Engineer: A glutamate on a helix of our target, a YigZ family protein, meets three consecutive residues of the starting nanobody. Both chains are numbered sequentially, with no antibody numbering scheme.

The target is: MTDSVKPEKPYVTLGGEGTATIEEKRSEFIGYAAHVQDETEAQSFVRRIKAKHHDARHNVYAYVLGDTVQRYSDDGEPQGTAGIPVLDVLRKSGVTDACIVVTRYFGGILLGAGGLVRAYTAAAKAALDAAGTLTMERYAELRLRLSYADYQKLSAKLASLGATVDAVDFGGEVTLDVALKATAKDRFADAVRELFAGRVPVEARGERYDAR

The starting binder is: QVQLQESGGGLVQAGGSLRLSCAASGRTFSIYSMGWFRQAPGKEREFVATIRSSGGSTYYTDSVKGRFTISRDNAKNTVYLQMNSLKPDDTAVYYCAAMPPYYRDVENKAEYDYWGQGTQVTVSS

Predicted complex (target, then binder):
Amino acid sequence: MTDSVKPEKPYVTLGGEGTATIEEKRSEFIGYAAHVQDETEAQSFVRRIKAKHHDARHNVYAYVLGDTVQRYSDDGEPQGTAGIPVLDVLRKSGVTDACIVVTRYFGGILLGAGGLVRAYTAAAKAALDAAGTLTMERYAELRLRLSYADYQKLSAKLASLGATVDAVDFGGEVTLDVALKATAKDRFADAVRELFAGRVPVEARGERYDAR
Amino acid sequence: QVQLQESGGGLVQAGGSLRLSCAASGRTFSIYSMGWFRQAPGKEREFVATIRSSGGSTYYTDSVKGRFTISRDNAKNTVYLQMNSLKPDDTAVYYCAAMPPYYRDVENKAEYDYWGQGTQVTVSS
């Protein structure tokens, strides 16, 4: 049985679904953004939006999955004016496991290729911003065993050290479990060593990915 | 950080139905894949079903396909397991579990970071 290995770098995706509307020369561009984890979910999302807007001639989309999969569709817009701009919004944002659909209703005034690129970009960006990005990072899980007096001193400084409390157990001594960004682990350990003159050890319990 | 609580277990006759619920806490529920595992006495915890974050992808172990349906309501932070045509072999403690979005292997219990306490399902013949 193979144990899973957590990623080294932050995982950035969308925190939910987002929707935004842009109007350009009376054309309406409605952006939809969502977190999706595979092509089945991405295509289901696209189909849902196409069904919602069955009377629209263009439901442009792009999605990124993992580190390697990128797809787009112009859905009848001129090549280079729609799908690629939407994909570029995803790529420049640094997200993965995300899909954007932009539905267009023609307003009677032609925008030209440059106008289309700008409108699709703006709608995609607005939808992505509405969905909100979510970053999962590597966090160190640490345990300390403290006297009640020492706990009072350290607990007052946890926020300034970037540490959040996972659990506290009040027994014969205080057992404190904290989490903080893995990159701050050594700085935290140094601060504890200095605060208590080395008499409070910091025990590593492991790591997890968590959202901020 | 996700906390999970199962409910809906109980005693049911073979051929009957039961619906399990798993209430989740935390604003990241919507990006987690959610799964059900079960553990019969003396056996290893085994995969039952998983649903991806949007609900667009579902996975089932072969012995439950066609009988069990996993679903989720992201607005209520809840995942469900509808169990129909229950058999005595389905008797187990059922656990709700959450998989971070960067994992992909839905059957691998090691890729689920958060677990509920379990709810007992007993199917009598």
């Amino acid at each position: 049985m193979t144990d899973s290995v957590k990623p080294e770098k932050p995982y950035v995706t969308l925190g939910g679904e987002g929707t935004a509307t842009i109007e350009e020369k009376r054309s309406e561009f409605i952006g939809y953004a969502a977190h999706v984890q595979d092509e089945t979910e991405a295509q289901s999302f696209v189909r849902r939006i196409k069904a919602k807007h069955h009377d629209a001639r263009h439901n442009v989309y792009a999605y990124v999955l993992g580190d390697t999969v990128q797809r787009y569709s112009d859905d009848g817009e001129p090549q280079g004016t729609a799908g690629i701009p939407v994909l570029d919004v995803l790529r420049k944002s640094g997200v993965t496991d995300a899909c954007i659909v932009v539905t267009r209703y023609f307003g009677g005034i032609l925008l030209g290729a440059g106008g289309l690129v700008r409108a699709y970009t703006a709608a995609a960006k607005a939808a992505l911003d509405a969905a909100g990005t979510l970053t999962m990072e590597r966090y160190a899980e640490l345990r300390l065993r403290l006297s009640y007096a020492d706990y009072q001193k350290l607990s007052a400084k946890l926020a300034s050290l970037g540490a959040t409390v996972d659990a506290v157990d009040f027994g014969g001594e205080v057992t404190l479990d904290v989490a903080l960004k893995a990159t701050a682990k050594d700085r935290f350990a140094d601060a504890v060593r200095e605060l208590f003159a080395g008499r409070v050890p910091v025990e590593a319990r492991g790591e997890r990915y968590d959202a901020r | 950080q996700v906390q999970l609580q199962e409910s809906g277990g109980g005693l049911v006759q073979a051929g009957g139905s039961l619906r399990l619920s798993c209430a989740a806490s935390g604003r990241t529920f919507s990006i987690y894949s959610m799964g059900w595992f079960r553990q019969a006495p003396g056996k290893e915890r085994e995969f039952v079903a998983t649903i991806r974050s949007s609900g667009g992808s579902t996975y089932y172990t072969d012995s439950v396909k066609g009988r069990f349906t996993i679903s989720r309501d992201n607005a209520k932070n809840t995942v469900y397991l509808q169990m129909n045509s229950l058999k005595p072999d389905d008797t187990a403690v059922y656990y709700c579990a959450a998989m971070p979005p960067y994992y992909r292997d839905v059957e691998n219990k090691a890729e689920y970071d958060y677990w509920g306490q379990g709810t007992q399902v007993t199917v009598s013949s």

Analyst: That glutamate is E41, and it faces the binder's CDR2 loop along with target Q37 and D38. CDR1 lies against target H35 and L134, while CDR3 reaches Y11, M136 and D97. None of these binders has been made or tested, so every structure and outcome is a prediction.

Engineer: The first candidate has Y32->F in CDR1. What happens?

Analyst: Predicted affinity is about the same. The tyrosine only grazes target M136, whereas phenylalanine, lacking the hydroxyl, settles against it. That nonpolar contact brings no clear benefit, so the starting sequence remains the working design.

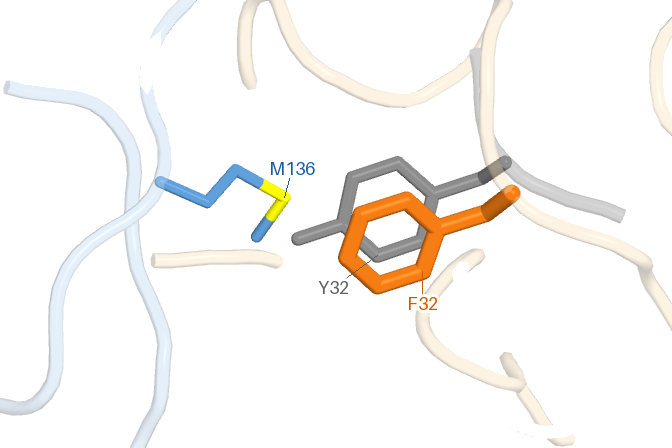
Y32->F beside target M136, with the old side chain in gray, the new one in orange and the target in blue. The close-ups each come from a single predicted structure, whose polar contacts are dashed; only those that persist from model to model count as bonds in the text.

Engineer: What about R104->I in CDR3?

Analyst: Predicted affinity is far lower. The arginine forms a salt bridge with target D97, which isoleucine cannot do. Losing that charge pair is a plausible cause, but the candidate has no reliable modelled placement to inspect. R104 stays.

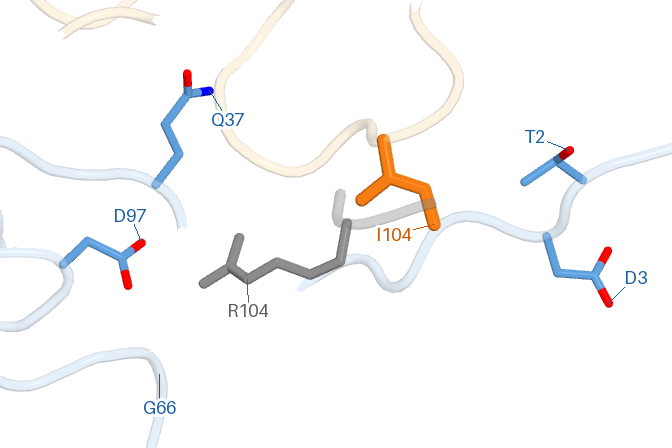
R104->I, with target Q37, G66 and D97.

Engineer: And Y103->F, next door?

Analyst: That lowers predicted affinity, so it is dropped. The tyrosine rests against target S4, while phenylalanine merely brushes Q37. Binder S53 also loses its hydrogen bond to target H35, suggesting that the effect spreads beyond CDR3.

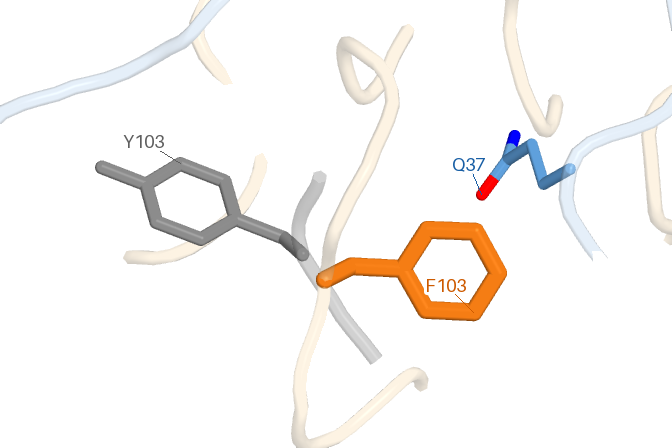
Y103->F near target Q37, with the old binder laid onto the new pose.

Engineer: Suppose we combine I31->R in CDR1, S53->G and G55->F in CDR2, and Y114->F in CDR3.

Analyst: Predicted affinity is much lower, and none is kept. In the working design, I31 lies against target T13, G15, H35 and L134, and S53 hydrogen-bonds to H35 and E41. The other two positions hardly reach the target. A charge in that packed patch or the missing serine hydroxyl could hurt, but no trustworthy pose emerges and the replacements cannot be judged separately.

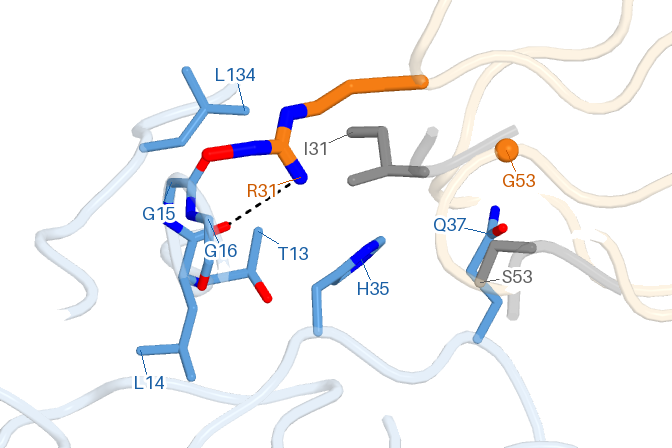
I31->R and S53->G, with target T13, G15, H35 and L134.

Engineer: How does S54->T in CDR2 fare?

Analyst: Predicted affinity is higher, and this becomes the working design. Threonine keeps serine's packing and both hydrogen bonds to target E41. Nearby, binder S53 gains a hydrogen bond to E41 and trades its H35 bond for one to that residue's backbone, while binder S57 gains one to the E41 backbone. The added methyl may steady the loop around the glutamate without sacrificing the hydroxyl.

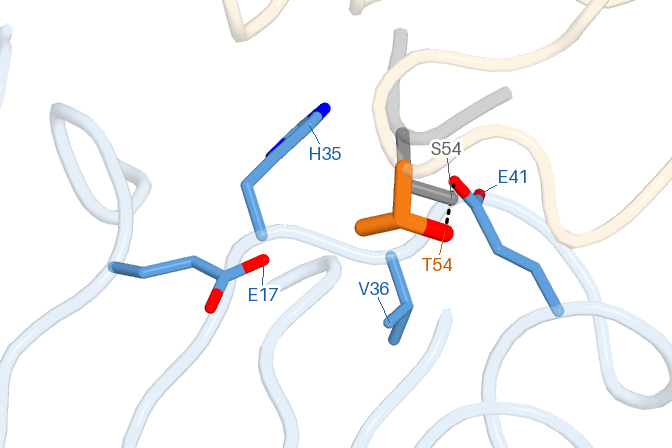
S54->T, with target E17, H35, V36 and E41.

Engineer: In the same loop, what does R52->Y do?

Analyst: It gives lower predicted affinity, so R52 remains. Arginine lies along target Q37 and E41 and forms a salt bridge with D38. Tyrosine sits against D38 and E41, offering D38 a neutral hydrogen bond, and binder S57 loses its own bond to D38. In this setting, the ring apparently does not repay those losses.

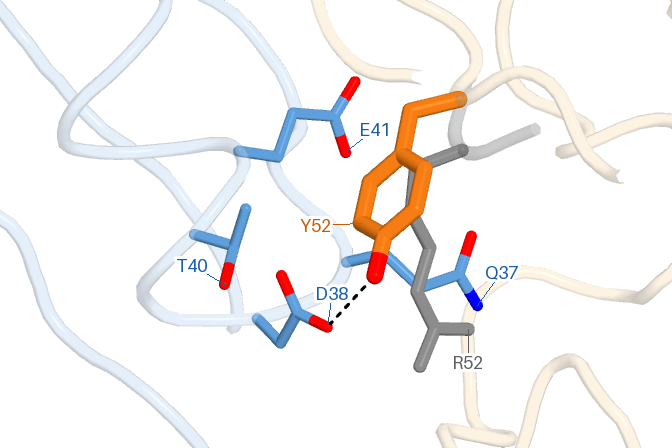
R52->Y, with target Q37, D38, T40 and E41.

Engineer: Take T28->E and S30->V in CDR1, with T54->M and S57->G in CDR2.

Analyst: Predicted affinity is lower, and the set is discarded. The binder shifts, moving position 28 from target L134 to A211 and bringing V30 against target G15 and H35. Methionine contacts target E17, E41 and F45 but gives up threonine's hydrogen bonds, while glycine loses serine's bonds to D38 and E41. Those polar losses may outweigh the new packing, though no single replacement is isolated.

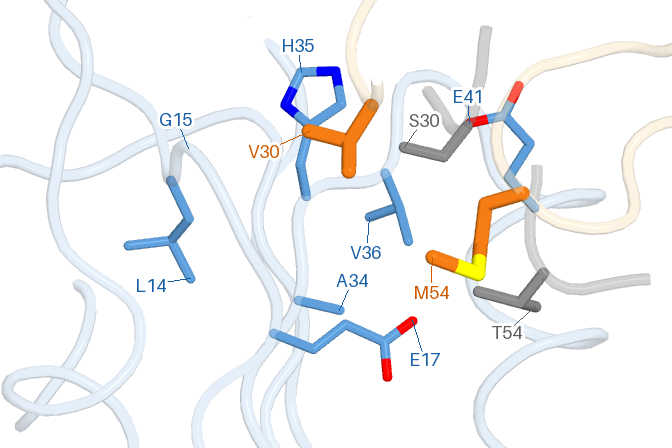
T54->M and S30->V, with target G15, E17, H35 and E41.

Engineer: What about two valines, I31->V in CDR1 and S57->V in CDR2?

Analyst: Together they give higher predicted affinity, and both enter the working design. The shorter V31 still meets target G15 and H35 but no longer L134. V57 exchanges serine's hydrogen bonds for packing against target T40 and E41, both of which offer carbon surface despite being polar. The backbone hydrogen bond to target Q37 also passes from binder P101 to P100. Either valine, or both, could be responsible.

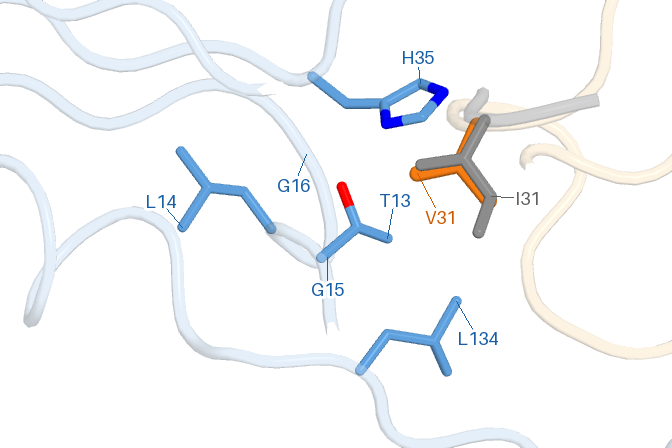
I31->V, with target G15, H35 and L134.

Engineer: Now R27->Y in CDR1, plus Y103->T, R104->K and Y114->S in CDR3?

Analyst: Predicted affinity falls sharply, so the working design stands. T103 keeps a backbone hydrogen bond to target Q37 but loses tyrosine's bond to the V5 backbone. K104 bonds to target S4 and Q37, yet lacks arginine's salt bridge with D97. Positions 27 and 114 have little contact before or after. The lost bridge is one suspect among several simultaneous changes.

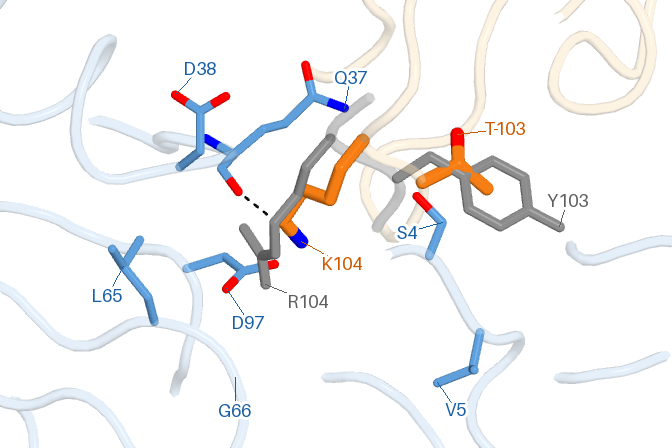
R104->K and Y103->T, with target S4, V5, Q37 and D97.

Engineer: What comes of Y102->R in CDR3?

Analyst: Lower predicted affinity, and the candidate is set aside. Tyrosine fits against target Y11, M136 and Y209. Arginine keeps Y11, touches P7 and forms a salt bridge with D97, but the binder moves, and its R52 and Y59 lose their links to target D38. Here the new charge pair seems insufficient to cover the losses.

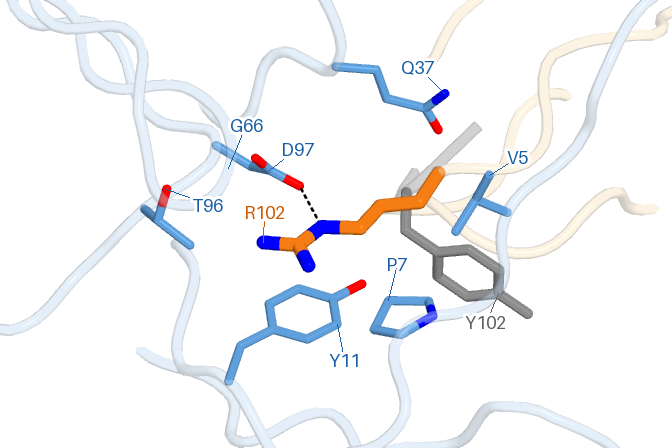
Y102->R, with target P7, Y11 and D97.

Engineer: And its neighbor, P101->V?

Analyst: Predicted affinity is far lower. Proline nestles against target Y11, H35 and M136, with a backbone hydrogen bond to Y11. Valine meets only Y209 in a shifted pose, and binder S33 and T54 lose hydrogen bonds to target Q37 and E41. Proline's ring probably holds CDR3 in a shape that suits this surface, and it stays.

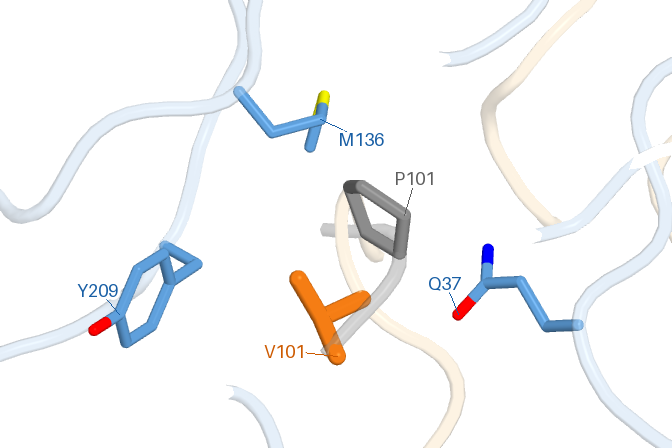
P101->V near target Q37, M136 and Y209, with the old binder laid onto the new pose.

Engineer: Back in CDR2, how does R52->I compare?

Analyst: Its predicted affinity is much lower, and it is not adopted. No dependable pose shows what isoleucine touches. Arginine spans target Q37 and E41 and pairs with D38, so a short, branched side chain with no polar tip plausibly leaves that patch unsatisfied.

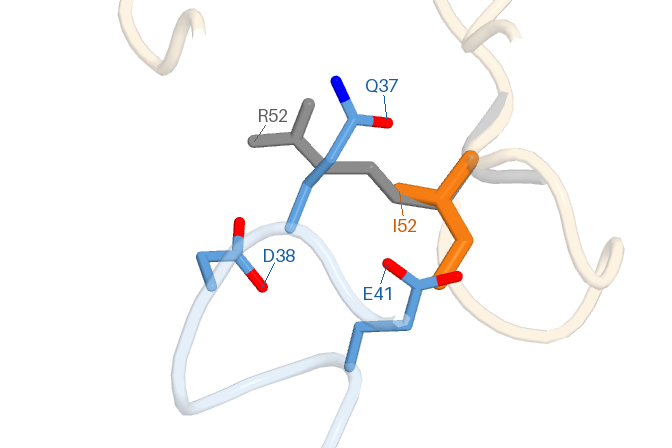
R52->I near target Q37, D38 and E41, with the candidate laid onto the earlier design's pose.

Engineer: Consider R52->Y in CDR2 together with Y102->R, Y103->R and D113->A in CDR3.

Analyst: Predicted affinity is higher, and all four join the working design. In a shifted pose, Y52 preserves the packing against target Q37 and E41 and hydrogen-bonds to D38. R102 gives up target M136 and Y209 but keeps Y11 and pairs with D97. R103 retains its backbone bond to target Q37 and leaves V5 for a salt bridge with E141 and a hydrogen bond to the E207 backbone. A113 rests on target R208, where aspartate has no stable contact, and binder Y32 gains a hydrogen bond to target D210.

R52->Y and Y102->R each lower predicted affinity alone, so their context matters. The new pose may let both arginines find acidic partners, but no one replacement can take the credit.

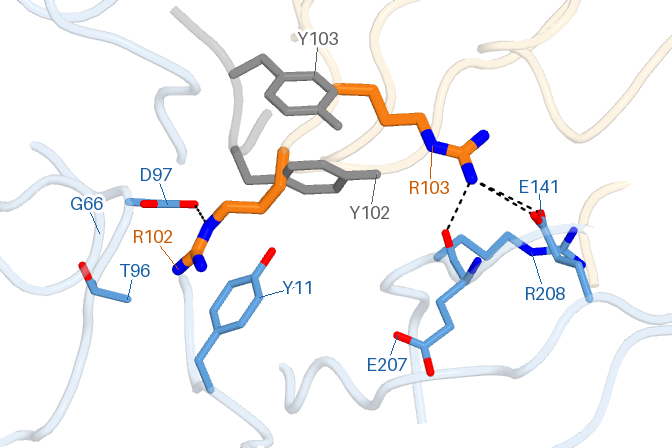
Y102->R and Y103->R, with target Y11, D97, E141 and E207.

Engineer: From there, what do M99->D and R102->G do in CDR3?

Analyst: They lower predicted affinity, and neither is retained. Methionine only skims target Q37, and aspartate makes no lasting contact. Glycine removes both the Y11 packing and the D97 salt bridge. That looks like the larger loss, although the added negative charge could also matter near an acidic surface.

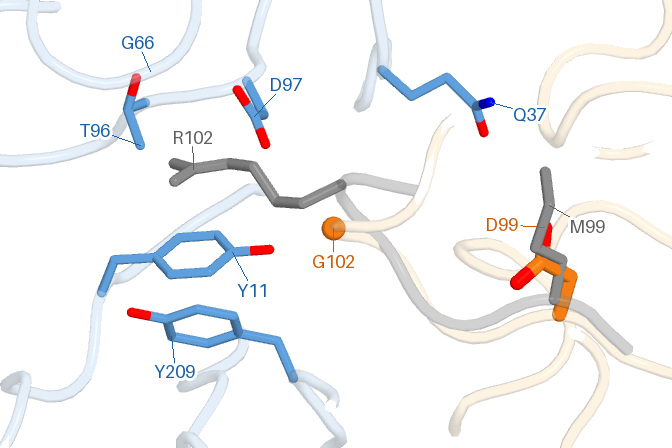
R102->G and M99->D, with target Y11, Q37 and D97.

Engineer: How about R27->L and S33->H in CDR1, G55->H in CDR2 and Y114->V in CDR3?

Analyst: Predicted affinity drops a long way, leaving the working design unchanged. Binder positions 27, 33 and 114 lose their hydrogen bonds to the target's A211 backbone, Q37 and D210, respectively. As the pose shifts, V114 meets target D166, and H55 lies against E41 and F45 while bonding to H35 and S44. These gains apparently fail to compensate, though the blame cannot be divided.

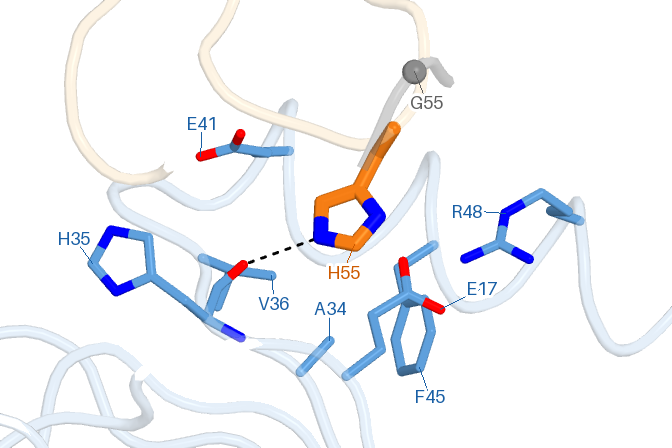
G55->H, with target H35, E41, F45 and R48.

Engineer: What if G56->Y in CDR2 comes with R104->K in CDR3?

Analyst: Predicted affinity hardly moves, so neither is carried forward. Glycine's backbone hydrogen bond to target S44 gives way to tyrosine packing along the helix at S44, F45 and R48, while binder T54 loses its backbone bond to R48. The gains and losses may cancel. Position 104 goes from a glancing contact to nothing steady.

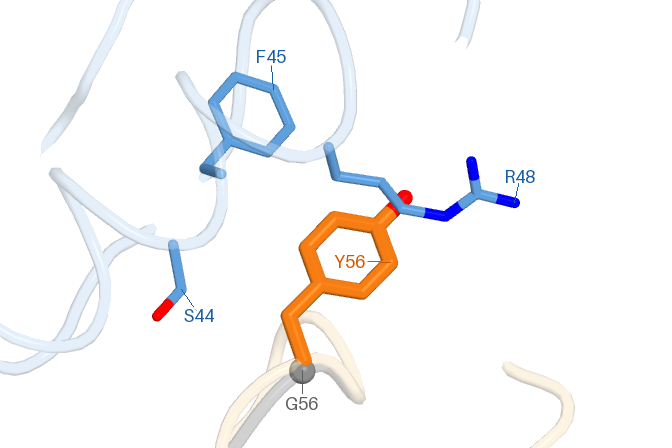
G56->Y, with target S44, F45 and R48.

Engineer: And R104->K by itself?

Analyst: Predicted affinity is essentially unchanged, and R104 stays. By now this arginine only brushes target Q37 and D38, and lysine holds no contact. With binder R102 supplying the bridge to target D97, position 104 seems to matter less than in the earlier pose.

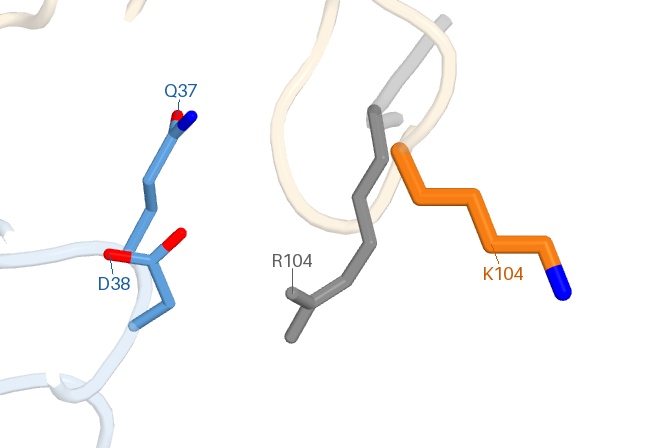
R104->K, with target Q37 and D38.

Engineer: What does R102->S do in that loop?

Analyst: Predicted affinity is lower, so arginine is kept. Serine touches target Y209 and hydrogen-bonds to its backbone, but gives up Y11 and the D97 salt bridge. This single replacement supports the idea that the present pose benefits from arginine's reach and charge.

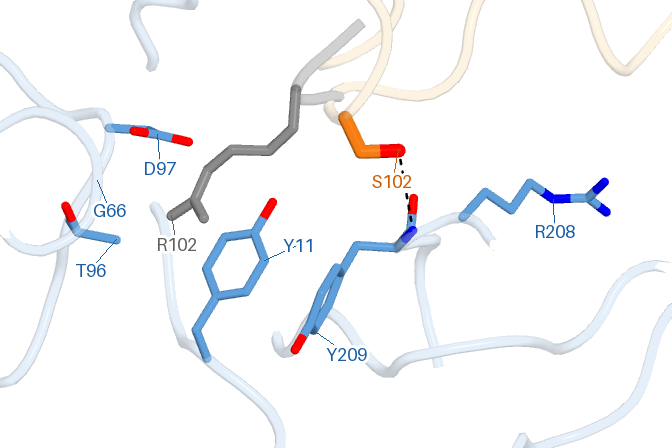
R102->S, with target Y11, D97 and Y209.

Engineer: Which design comes out best overall?

Analyst: The one carrying I31->V, R52->Y, S54->T, S57->V, Y102->R, Y103->R and D113->A. Its predicted affinity is far higher than that of the starting binder, and its interface is modelled with confidence.

Its sequence is: QVQLQESGGGLVQAGGSLRLSCAASGRTFSVYSMGWFRQAPGKEREFVATIYSTGGVTYYTDSVKGRFTISRDNAKNTVYLQMNSLKPDDTAVYYCAAMPPRRRDVENKAEYAYWGQGTQVTVSS

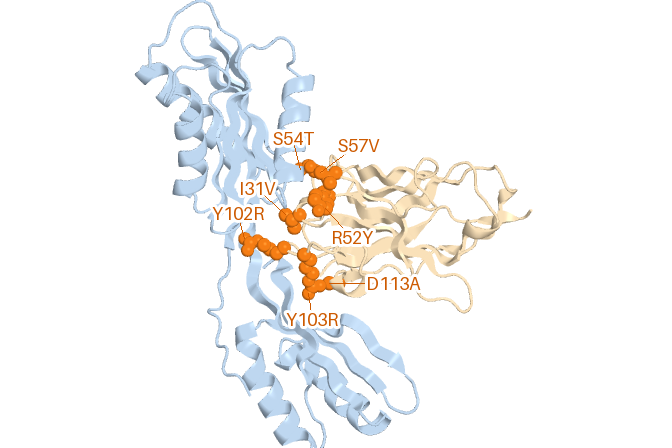
The whole final complex, with the target in pale blue, the binder in pale orange and the side chains that differ from the start as orange spheres.

Engineer: So what does this target want from a binder?

Analyst: The predictions favor small hydroxyl side chains at binder positions 53 and 54 around target E41, with threonine preferred at 54 and valine packing alongside at 57. Position 52 suits a long side chain with a polar tip for target D38, either arginine or, with the remodelled CDR3, tyrosine. In CDR1, V31 covers target H35 and L134, S33 bonds to Q37, and Y32 shares target D210 with binder Y114.

In CDR3, they favor proline at 101 against target M136 and an arginine that reaches D97, from 104 in the starting pose or 102 in the final one. R103 adds a charge pair with target E141, and A113 sits against R208, though their support comes only from a combined candidate.

They argue against isoleucine at 52, valine at 101, and removing the arginine that pairs with D97. Extra packing does not reliably make up for lost hydrogen bonds here, and a replacement that lowers predicted affinity alone can still belong in a favorable combination.